# Interface edits in a minibinder designed against a MazG domain

The target was an NTP pyrophosphohydrolase MazG putative catalytic core domain-containing protein.

Target sequence: MNKMTHEQFLLMKLAEEASEIAQIALKTAQFGMTEKHPDMALNNKERIHLELNDLLAVVDELNTWAKFGFKENYAAKINKIEKLNKYLGYSVSLGKVENVPAIFNEAARGGNE

Starting binder sequence: SEKEKAAVQLGNVFKSALLMVKNNPPTKEEIKEVMALLGKKHQDFIDEYGSHEELDRYFESVMKQIAEKL

Computed backbone of the complex, before any changes:
């Protein structure tokens, strides 16, 4: 019978934290950022912040103990944001999500610099 | 129109990239990579739809601000 490695333990914790984030994100979309269960000290926004920090702590432990090498990748994030904007545009075209105005058309924004 | 929808989407990408660079400053190498990526996305837009005056001005403003982090 083989024992779980430290790396395998951390990977299981990573999956656990991702599942908790998914649960609270869905509840927050359903009930709102400021909704708070009467038996709890934190609202949903604060709970999401807590779970994100828990996830990031597990990633830090993977980097430390398993030489995981994760670093924030700006190009990957920008490519994902592009996909999110396309998904949003499609959802808006179906009448399912409210429209978001173009930022470069906003005269009061000073978006040109 | 398809061109205007694409311009709005790309403008939002430019804004998000600028804010990420301002809020969590990358290394100089990462800044160059971001600028190259945004430049490619802008050129791809031009290749597909042609120039868009407001988007093009915003792109130049974003690139200038990102370059200031070098």
């Amino acid at each position: 019978m083989n024992k779980m490695t430290h790396e395998q333990f951390l990977l299981m914790k990573l999956a656990e934290e991702a599942s908790e984030i998914a649960q609270i994100a869905l509840k927050t979309a359903q009930f709102g950022m400021t909704e708070k269960h009467p038996d709890m000290a934190l609202n949903n926004k604060e709970r999401i912040h807590l779970e994100l920090n828990d996830l990031l702590a597990v990633v830090d432990e993977l980097n430390t103990w398993a030489k995981f090498g994760f670093k924030e990748n700006y190009a990957a994030k920008i490519n994902k944001i592009e996909k999110l904007n396309k998904y949003l545009g499609y959802s808006v075209s179906l009448g399912k999500v409210e429209n978001v105005p173009a930022i470069f058309n906003e005269a009061a924004r000073g978006g040109n610099e | 129109s398809e061109k205007e929808k694409a311009a709005v989407q790309l403008g939002n990408v430019f804004k998000s990239a600028l804010l990420m660079v301002k809020n969590n400053p990358p290394t100089k190498e990462e800044i160059k990579e971001v600028m190259a990526l945004l430049g490619k996305k802008h050129q791809d837009f031009i290749d597909e739809y042609g120039s868009h005056e407001e988007l093009d001005r915003y792109f130049e403003s974003v690139m200038k601000q990102i370059a200031e982090k070098l």

All structures and outcomes described here are unverified computational predictions, not measurements.

## Glutamine 9 to tyrosine, proline 26 to histidine, glutamate 30 to proline

Relative to the starting binder, the first reference, these edits weakened the predicted interaction. Binder Gln9 had rested against target Asn85 and Lys86, and binder Pro26 and Glu30 against target Tyr74. The mutant could not be placed reliably, although proline may have distorted the second helix.

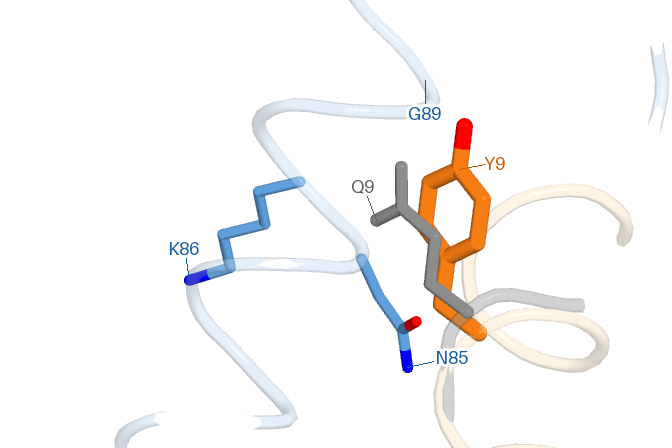
Glutamine 9 to tyrosine near Asn85, Lys86 and Gly89, with the old side chain gray, the new one orange and target residues blue. These views use one predicted model apiece and draw its polar contacts as dashes; some don't hold up in repeat predictions, and the text doesn't count them.

## Alanine 7 to methionine, glutamate 30 to isoleucine

Predicted affinity was roughly retained, and the reference stood. Methionine settled onto target Phe104, which alanine had only grazed, while isoleucine kept contact with target Tyr74. However, the binder shifted and lost contacts with target Ile81, Asn85 and Ala102, perhaps cancelling any gain.

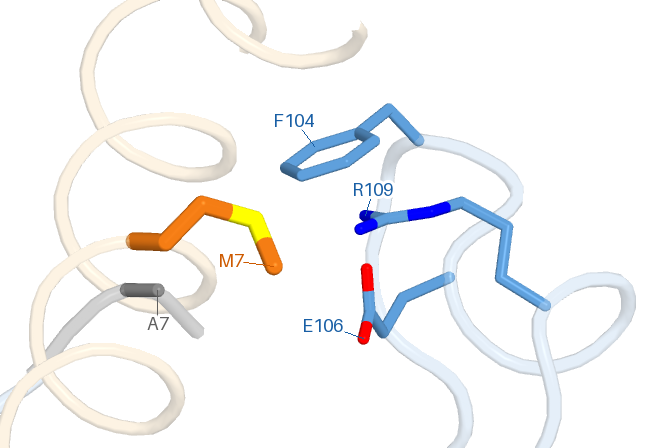
Alanine 7 to methionine, with target Phe104, Glu106 and Arg109.

## Methionine 20 to isoleucine, lysine 41 to alanine

This mutant was predicted to bind less tightly than the reference. Binder Met20 had spanned target Tyr74, Lys77, Ile78 and Ile81, while binder Lys41 had hydrogen-bonded to target Asn79 and formed a salt bridge with target Glu82. No reliable arrangement emerged, and either replacement could have removed an anchor.

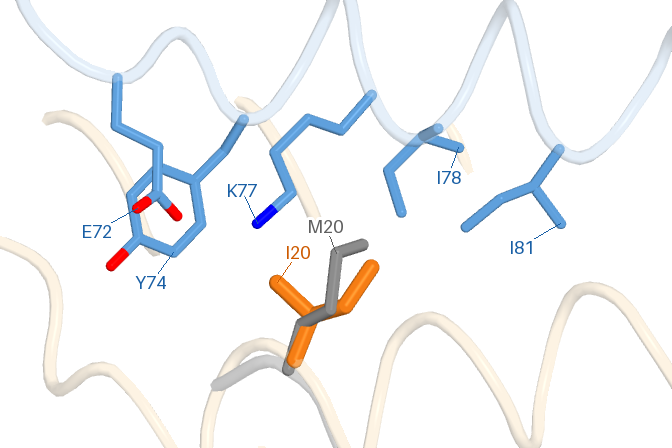
Methionine 20 to isoleucine, with target Tyr74, Lys77, Ile78 and Ile81.

## Valine 8 to glutamate, proline 26 to methionine

Carrying these edits, the binder was expected to attach more firmly, and it became the reference. Glutamate in the first helix still touched target Ala102, and methionine in the following loop still touched target Tyr74. Hydrogen bonds to target Asn85 and Tyr74 disappeared elsewhere, so the contacts did not explain the improvement.

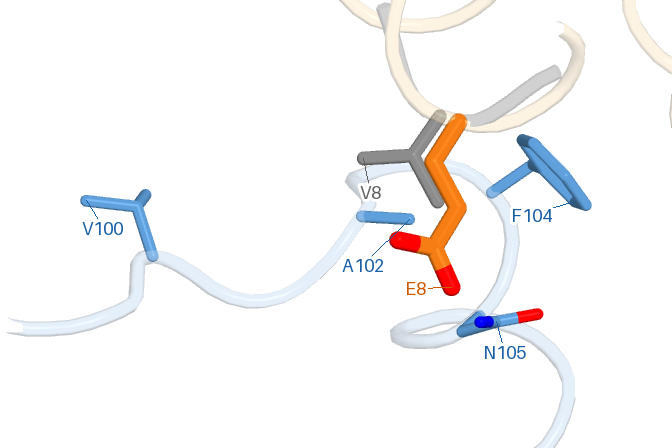
Valine 8 to glutamate, with target Ala102, Phe104 and Asn105.

## Lysine 15 to leucine, serine 16 to arginine, glutamate 30 to histidine

These edits made the modelled interaction much weaker than the reference's. Leucine added target Ala107 to the existing contact with target Ile103, but histidine forfeited a salt bridge to target Lys71. Arginine put a bulky, charged side chain against target Ile81, possibly crowding a site that had accommodated serine.

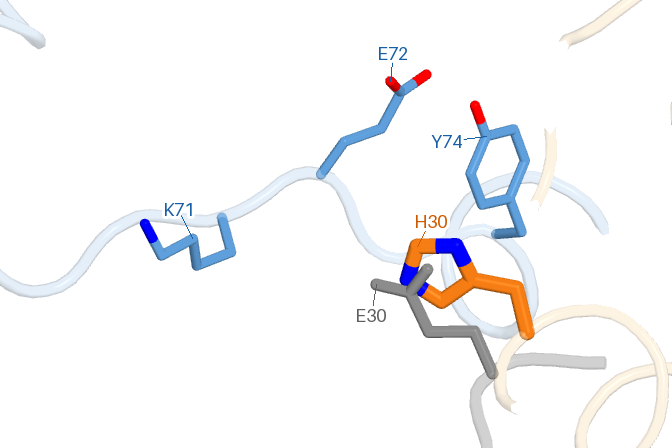
Glutamate 30 to histidine, with target Lys71, Glu72 and Tyr74.

## Asparagine 24 to glutamate, leucine 37 to tyrosine, leucine 38 to methionine

Predicted affinity fell sharply, and the mutant had no dependable placement. Binder Asn24 had touched target Tyr74, and binder Leu38 had only brushed target Ile78. Binder Leu37 had fitted against target Ala75 and Ile78, where tyrosine may have been too large.

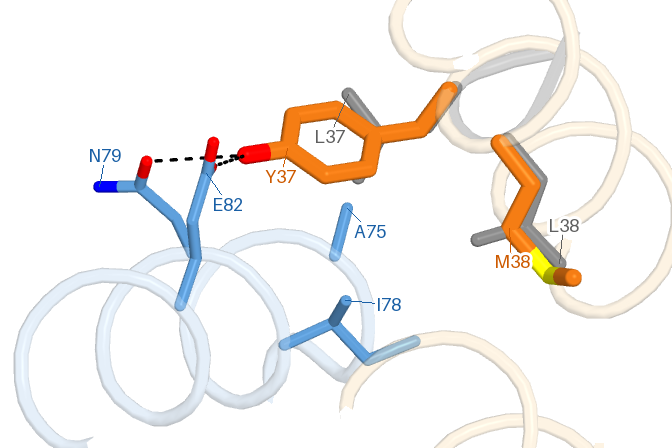
Leucine 37 to tyrosine and leucine 38 to methionine, with target Ala75, Ile78, Asn79 and Glu82.

## Methionine 20 to glutamate, glutamate 54 to phenylalanine

The modelled complex was less tight than the reference. Glutamate traded methionine's nonpolar packing for a salt bridge with target Lys77 and an unfavorable approach to the like-charged target Glu72. Phenylalanine, in the third helix, kept target Phe104 and reached target Ala108, apparently without compensating.

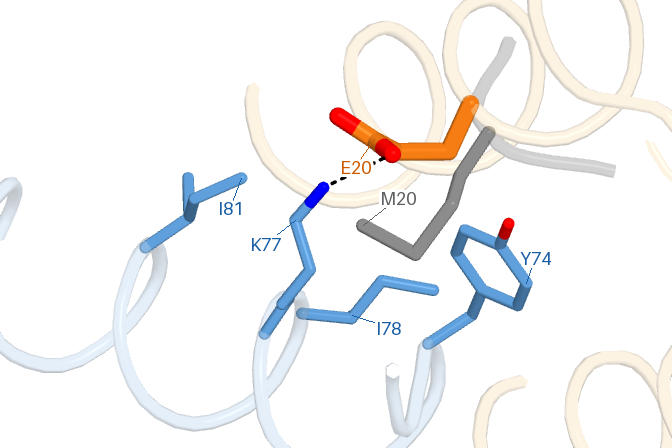
Methionine 20 to glutamate, with target Tyr74, Lys77, Ile78 and Ile81.

## Asparagine 12 to methionine, methionine 26 to tryptophan, lysine 41 to arginine

With these edits, the binder was expected to attach far less firmly. Methionine pressed against target Asn85 and Ile103, which asparagine had scarcely reached, while tryptophan and arginine kept their predecessors' partners. Binder Glu8 even gained hydrogen bonds to the target backbone, though binder His52 left target Phe104. These contacts hardly accounted for so large a decline.

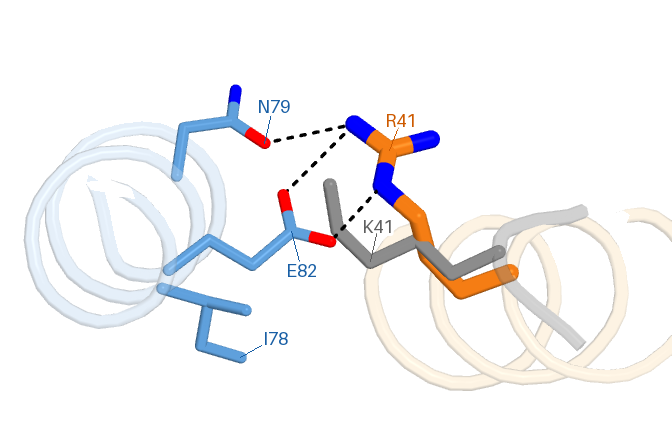
Lysine 41 to arginine, with target Ile78, Asn79 and Glu82.

## Glutamate 8 to phenylalanine, methionine 26 to leucine, glutamate 54 to leucine

These edits left the predicted interaction neither clearly stronger nor weaker, and were not kept. Positions 8 and 26 retained target Ala102 and Tyr74, respectively, while position 54 moved from target Phe104 to Ala108. Added hydrophobicity thus brought no evident net benefit.

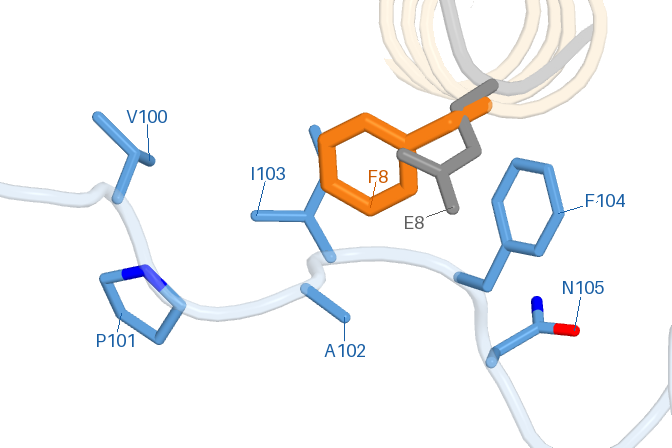
Glutamate 8 to phenylalanine, with target residues Val100 through Asn105.

## Valine 34 to leucine, lysine 41 to asparagine, glutamate 54 to tryptophan

Computed affinity was greatly diminished versus the reference. Leucine and tryptophan maintained contact with target Ile78 and Phe104, respectively. The shorter, neutral asparagine lost lysine's hydrogen bond to target Asn79 and salt bridge with target Glu82, a plausible source of the decline.

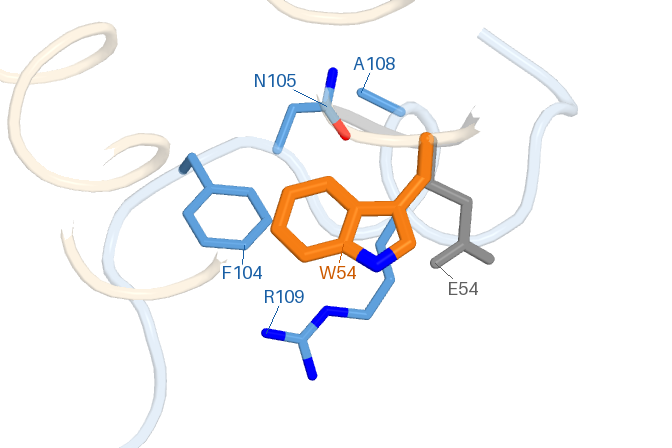
Glutamate 54 to tryptophan, with target Phe104, Asn105, Ala108 and Arg109.

## Glutamine 9 to arginine, lysine 41 to arginine

This mutant was predicted to bind less tightly. Binder Arg9 touched target Asn85 as well as Lys86, whose positive charge may have repelled it. Binder Arg41 again reproduced lysine's contacts in a poorer mutant, hinting that charge alone might not suffice there.

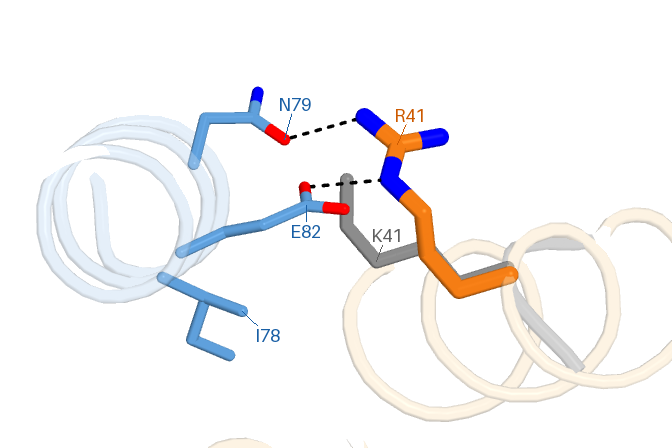
Lysine 41 to arginine, with target Ile78, Asn79 and Glu82.

## Lysine 5 to methionine, asparagine 12 to aspartate, lysine 15 to phenylalanine

Carrying these edits, the binder was expected to attach more firmly, and it replaced the reference. Where asparagine had made only glancing contact, aspartate lay against target Ala102 and Ile103 and hydrogen-bonded to the backbone of target Ile103 and Phe104. A carboxylate suits the exposed amides at the start of such a helix. Phenylalanine gave target Ile103 a more hydrophobic partner, while methionine made no lasting contact. Binder Glu4 and Glu54 also engaged target Arg109, although no single edit could be credited.

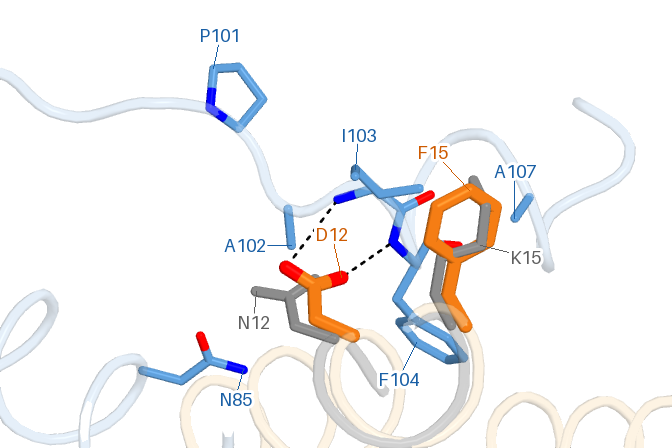
Asparagine 12 to aspartate and lysine 15 to phenylalanine, with target Asn85, Ala102, Ile103 and Phe104.

## Valine 13 to isoleucine, lysine 41 to serine, glutamate 54 to arginine

Relative to the new reference, these edits greatly weakened the predicted interaction. Isoleucine extended valine's contact with target Glu82 to Ile81, but serine lost all of lysine's partners. Arginine touched target Phe104 and hydrogen-bonded to target Asn105, yet both binder Glu54's and Glu4's salt bridges to target Arg109 vanished. Lost charge pairing probably outweighed the gains.

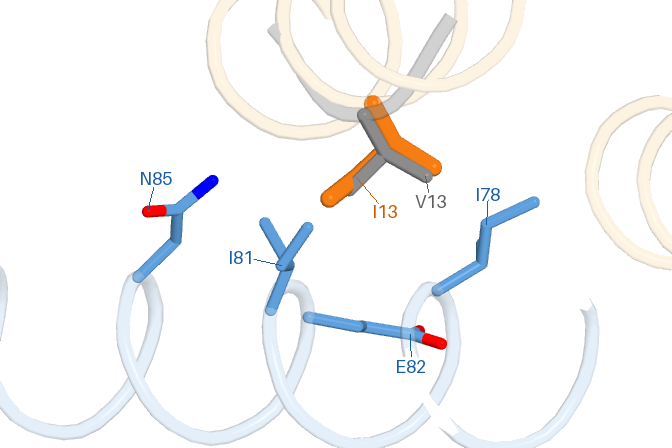
Valine 13 to isoleucine, with target Ile78, Ile81, Glu82 and Asn85.

## Glutamate 8 to valine, aspartate 12 to asparagine, methionine 26 to proline

Predicted affinity dropped steeply with these reversions. Valine could not keep glutamate's hydrogen bond to target Asn105, and asparagine turned to target Asn85, abandoning the backbone that aspartate had held. Proline still touched target Tyr74, suggesting that the lost acidic groups mattered more.

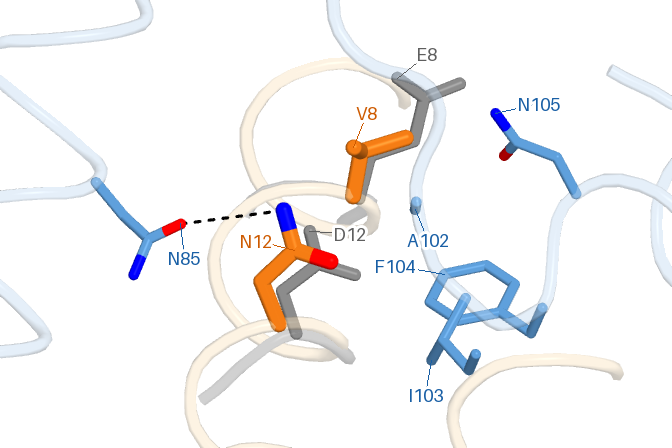
Aspartate 12 to asparagine and glutamate 8 to valine, with target Asn85 and Ala102 through Asn105.

## Aspartate 12 to glutamate, glutamate 30 to proline, leucine 55 to isoleucine

The modelled complex was far less tight than the reference. Glutamate preserved aspartate's charge but lost its hydrogen bonds to the target backbone, implying that length also mattered. Proline gave up the salt bridge to target Lys71 and most contact with target Tyr74, while isoleucine stayed on target Phe104.

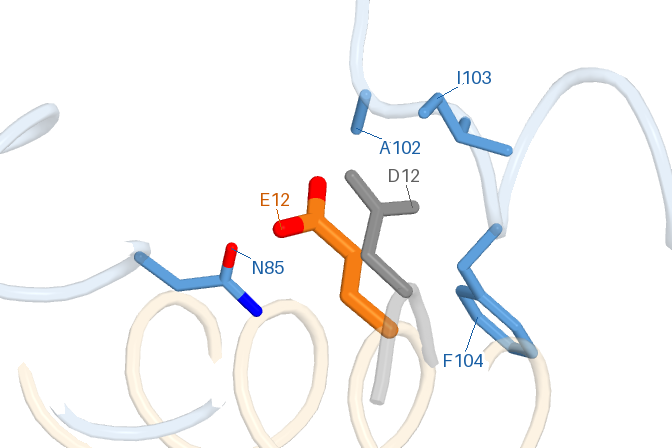
Aspartate 12 to glutamate, with target Asn85, Ala102, Ile103 and Phe104.

## Glutamine 9 to tyrosine, asparagine 24 to phenylalanine, proline 25 to methionine

This mutant was expected to attach much less firmly. Position 9 kept target Lys86 and gained target Gly89 and a backbone hydrogen bond to target Asn85. Phenylalanine stayed on target Tyr74, and position 25 remained unengaged. However, binder Met20 lost target Tyr74 and binder Glu30 lost target Lys71, perhaps because the altered loop disturbed its neighbors.

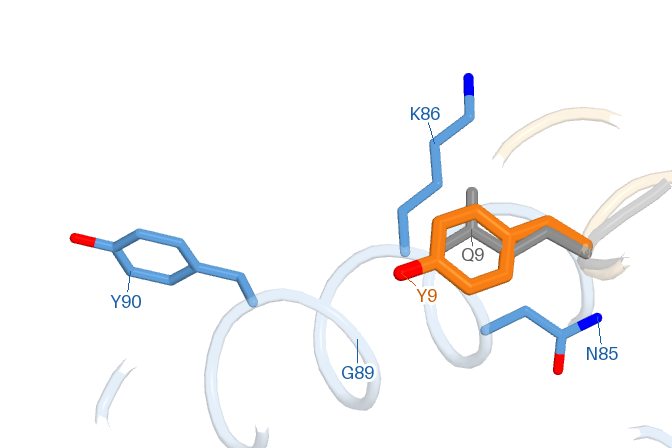
Glutamine 9 to tyrosine, with target Asn85, Lys86, Gly89 and Tyr90.

## Alanine 7 to leucine, leucine 19 to glutamate, glutamate 54 to aspartate

These edits strengthened the predicted interaction and were carried forward. Leucine packed against target Phe104, which alanine had barely reached, aspartate preserved the salt bridge with target Arg109, and position 19 remained off the interface. Added nonpolar contact may have helped, though methionine had made the same contact earlier without a net gain.

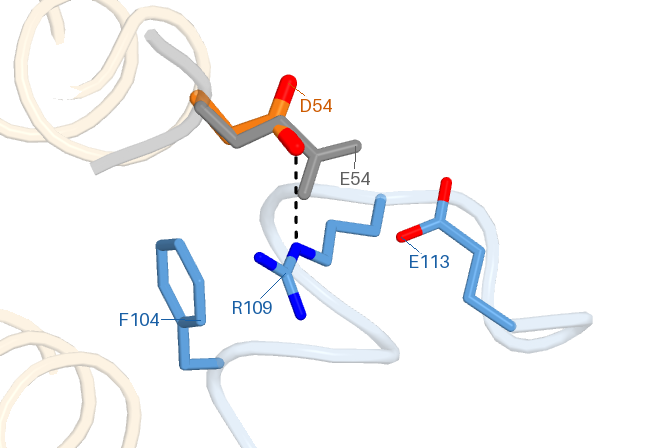
Glutamate 54 to aspartate, with target Phe104, Arg109 and Glu113.

## The resulting design

The last mutant was the best overall, with a confidently modelled interface and far stronger predicted binding than the starting design. It carried Met5, Leu7, Glu8, Asp12, Phe15, Glu19, Met26 and Asp54.

Final binder sequence: SEKEMALEQLGDVFFSALEMVKNNPMTKEEIKEVMALLGKKHQDFIDEYGSHEDLDRYFESVMKQIAEKL

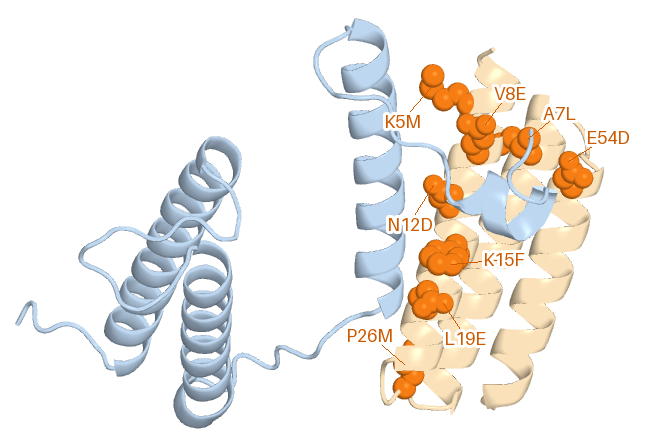
The final complex, with the target pale blue, the binder pale orange and side chains differing from the start as orange spheres.

## What the predictions favored

The predictions favored nonpolar side chains on two target patches: binder Met20, Met26, Val34 and Leu37 around target Tyr74 and Ile78, and binder Leu7, Phe15, Leu55 and Tyr58 around target Ile103 and Phe104. Small binder residues, Ser16 and Ala17, sat against target Ile81 and Ile78.

Polar anchors completed the interface. Binder Asp12 held the backbone of target Ile103 and Phe104, and binder Lys41 held target Asn79 and Glu82. Acidic binder residues met target Asn105 from position 8, Lys71 from position 30, and Arg109 from positions 4 and 54.

Although edits were always combined, the predictions argued against replacing binder Gln9, Asp12, Met20 or Lys41, even conservatively. They also disfavored proline at binder position 30, bulky residues at 16 and 37, and positive charge at 54.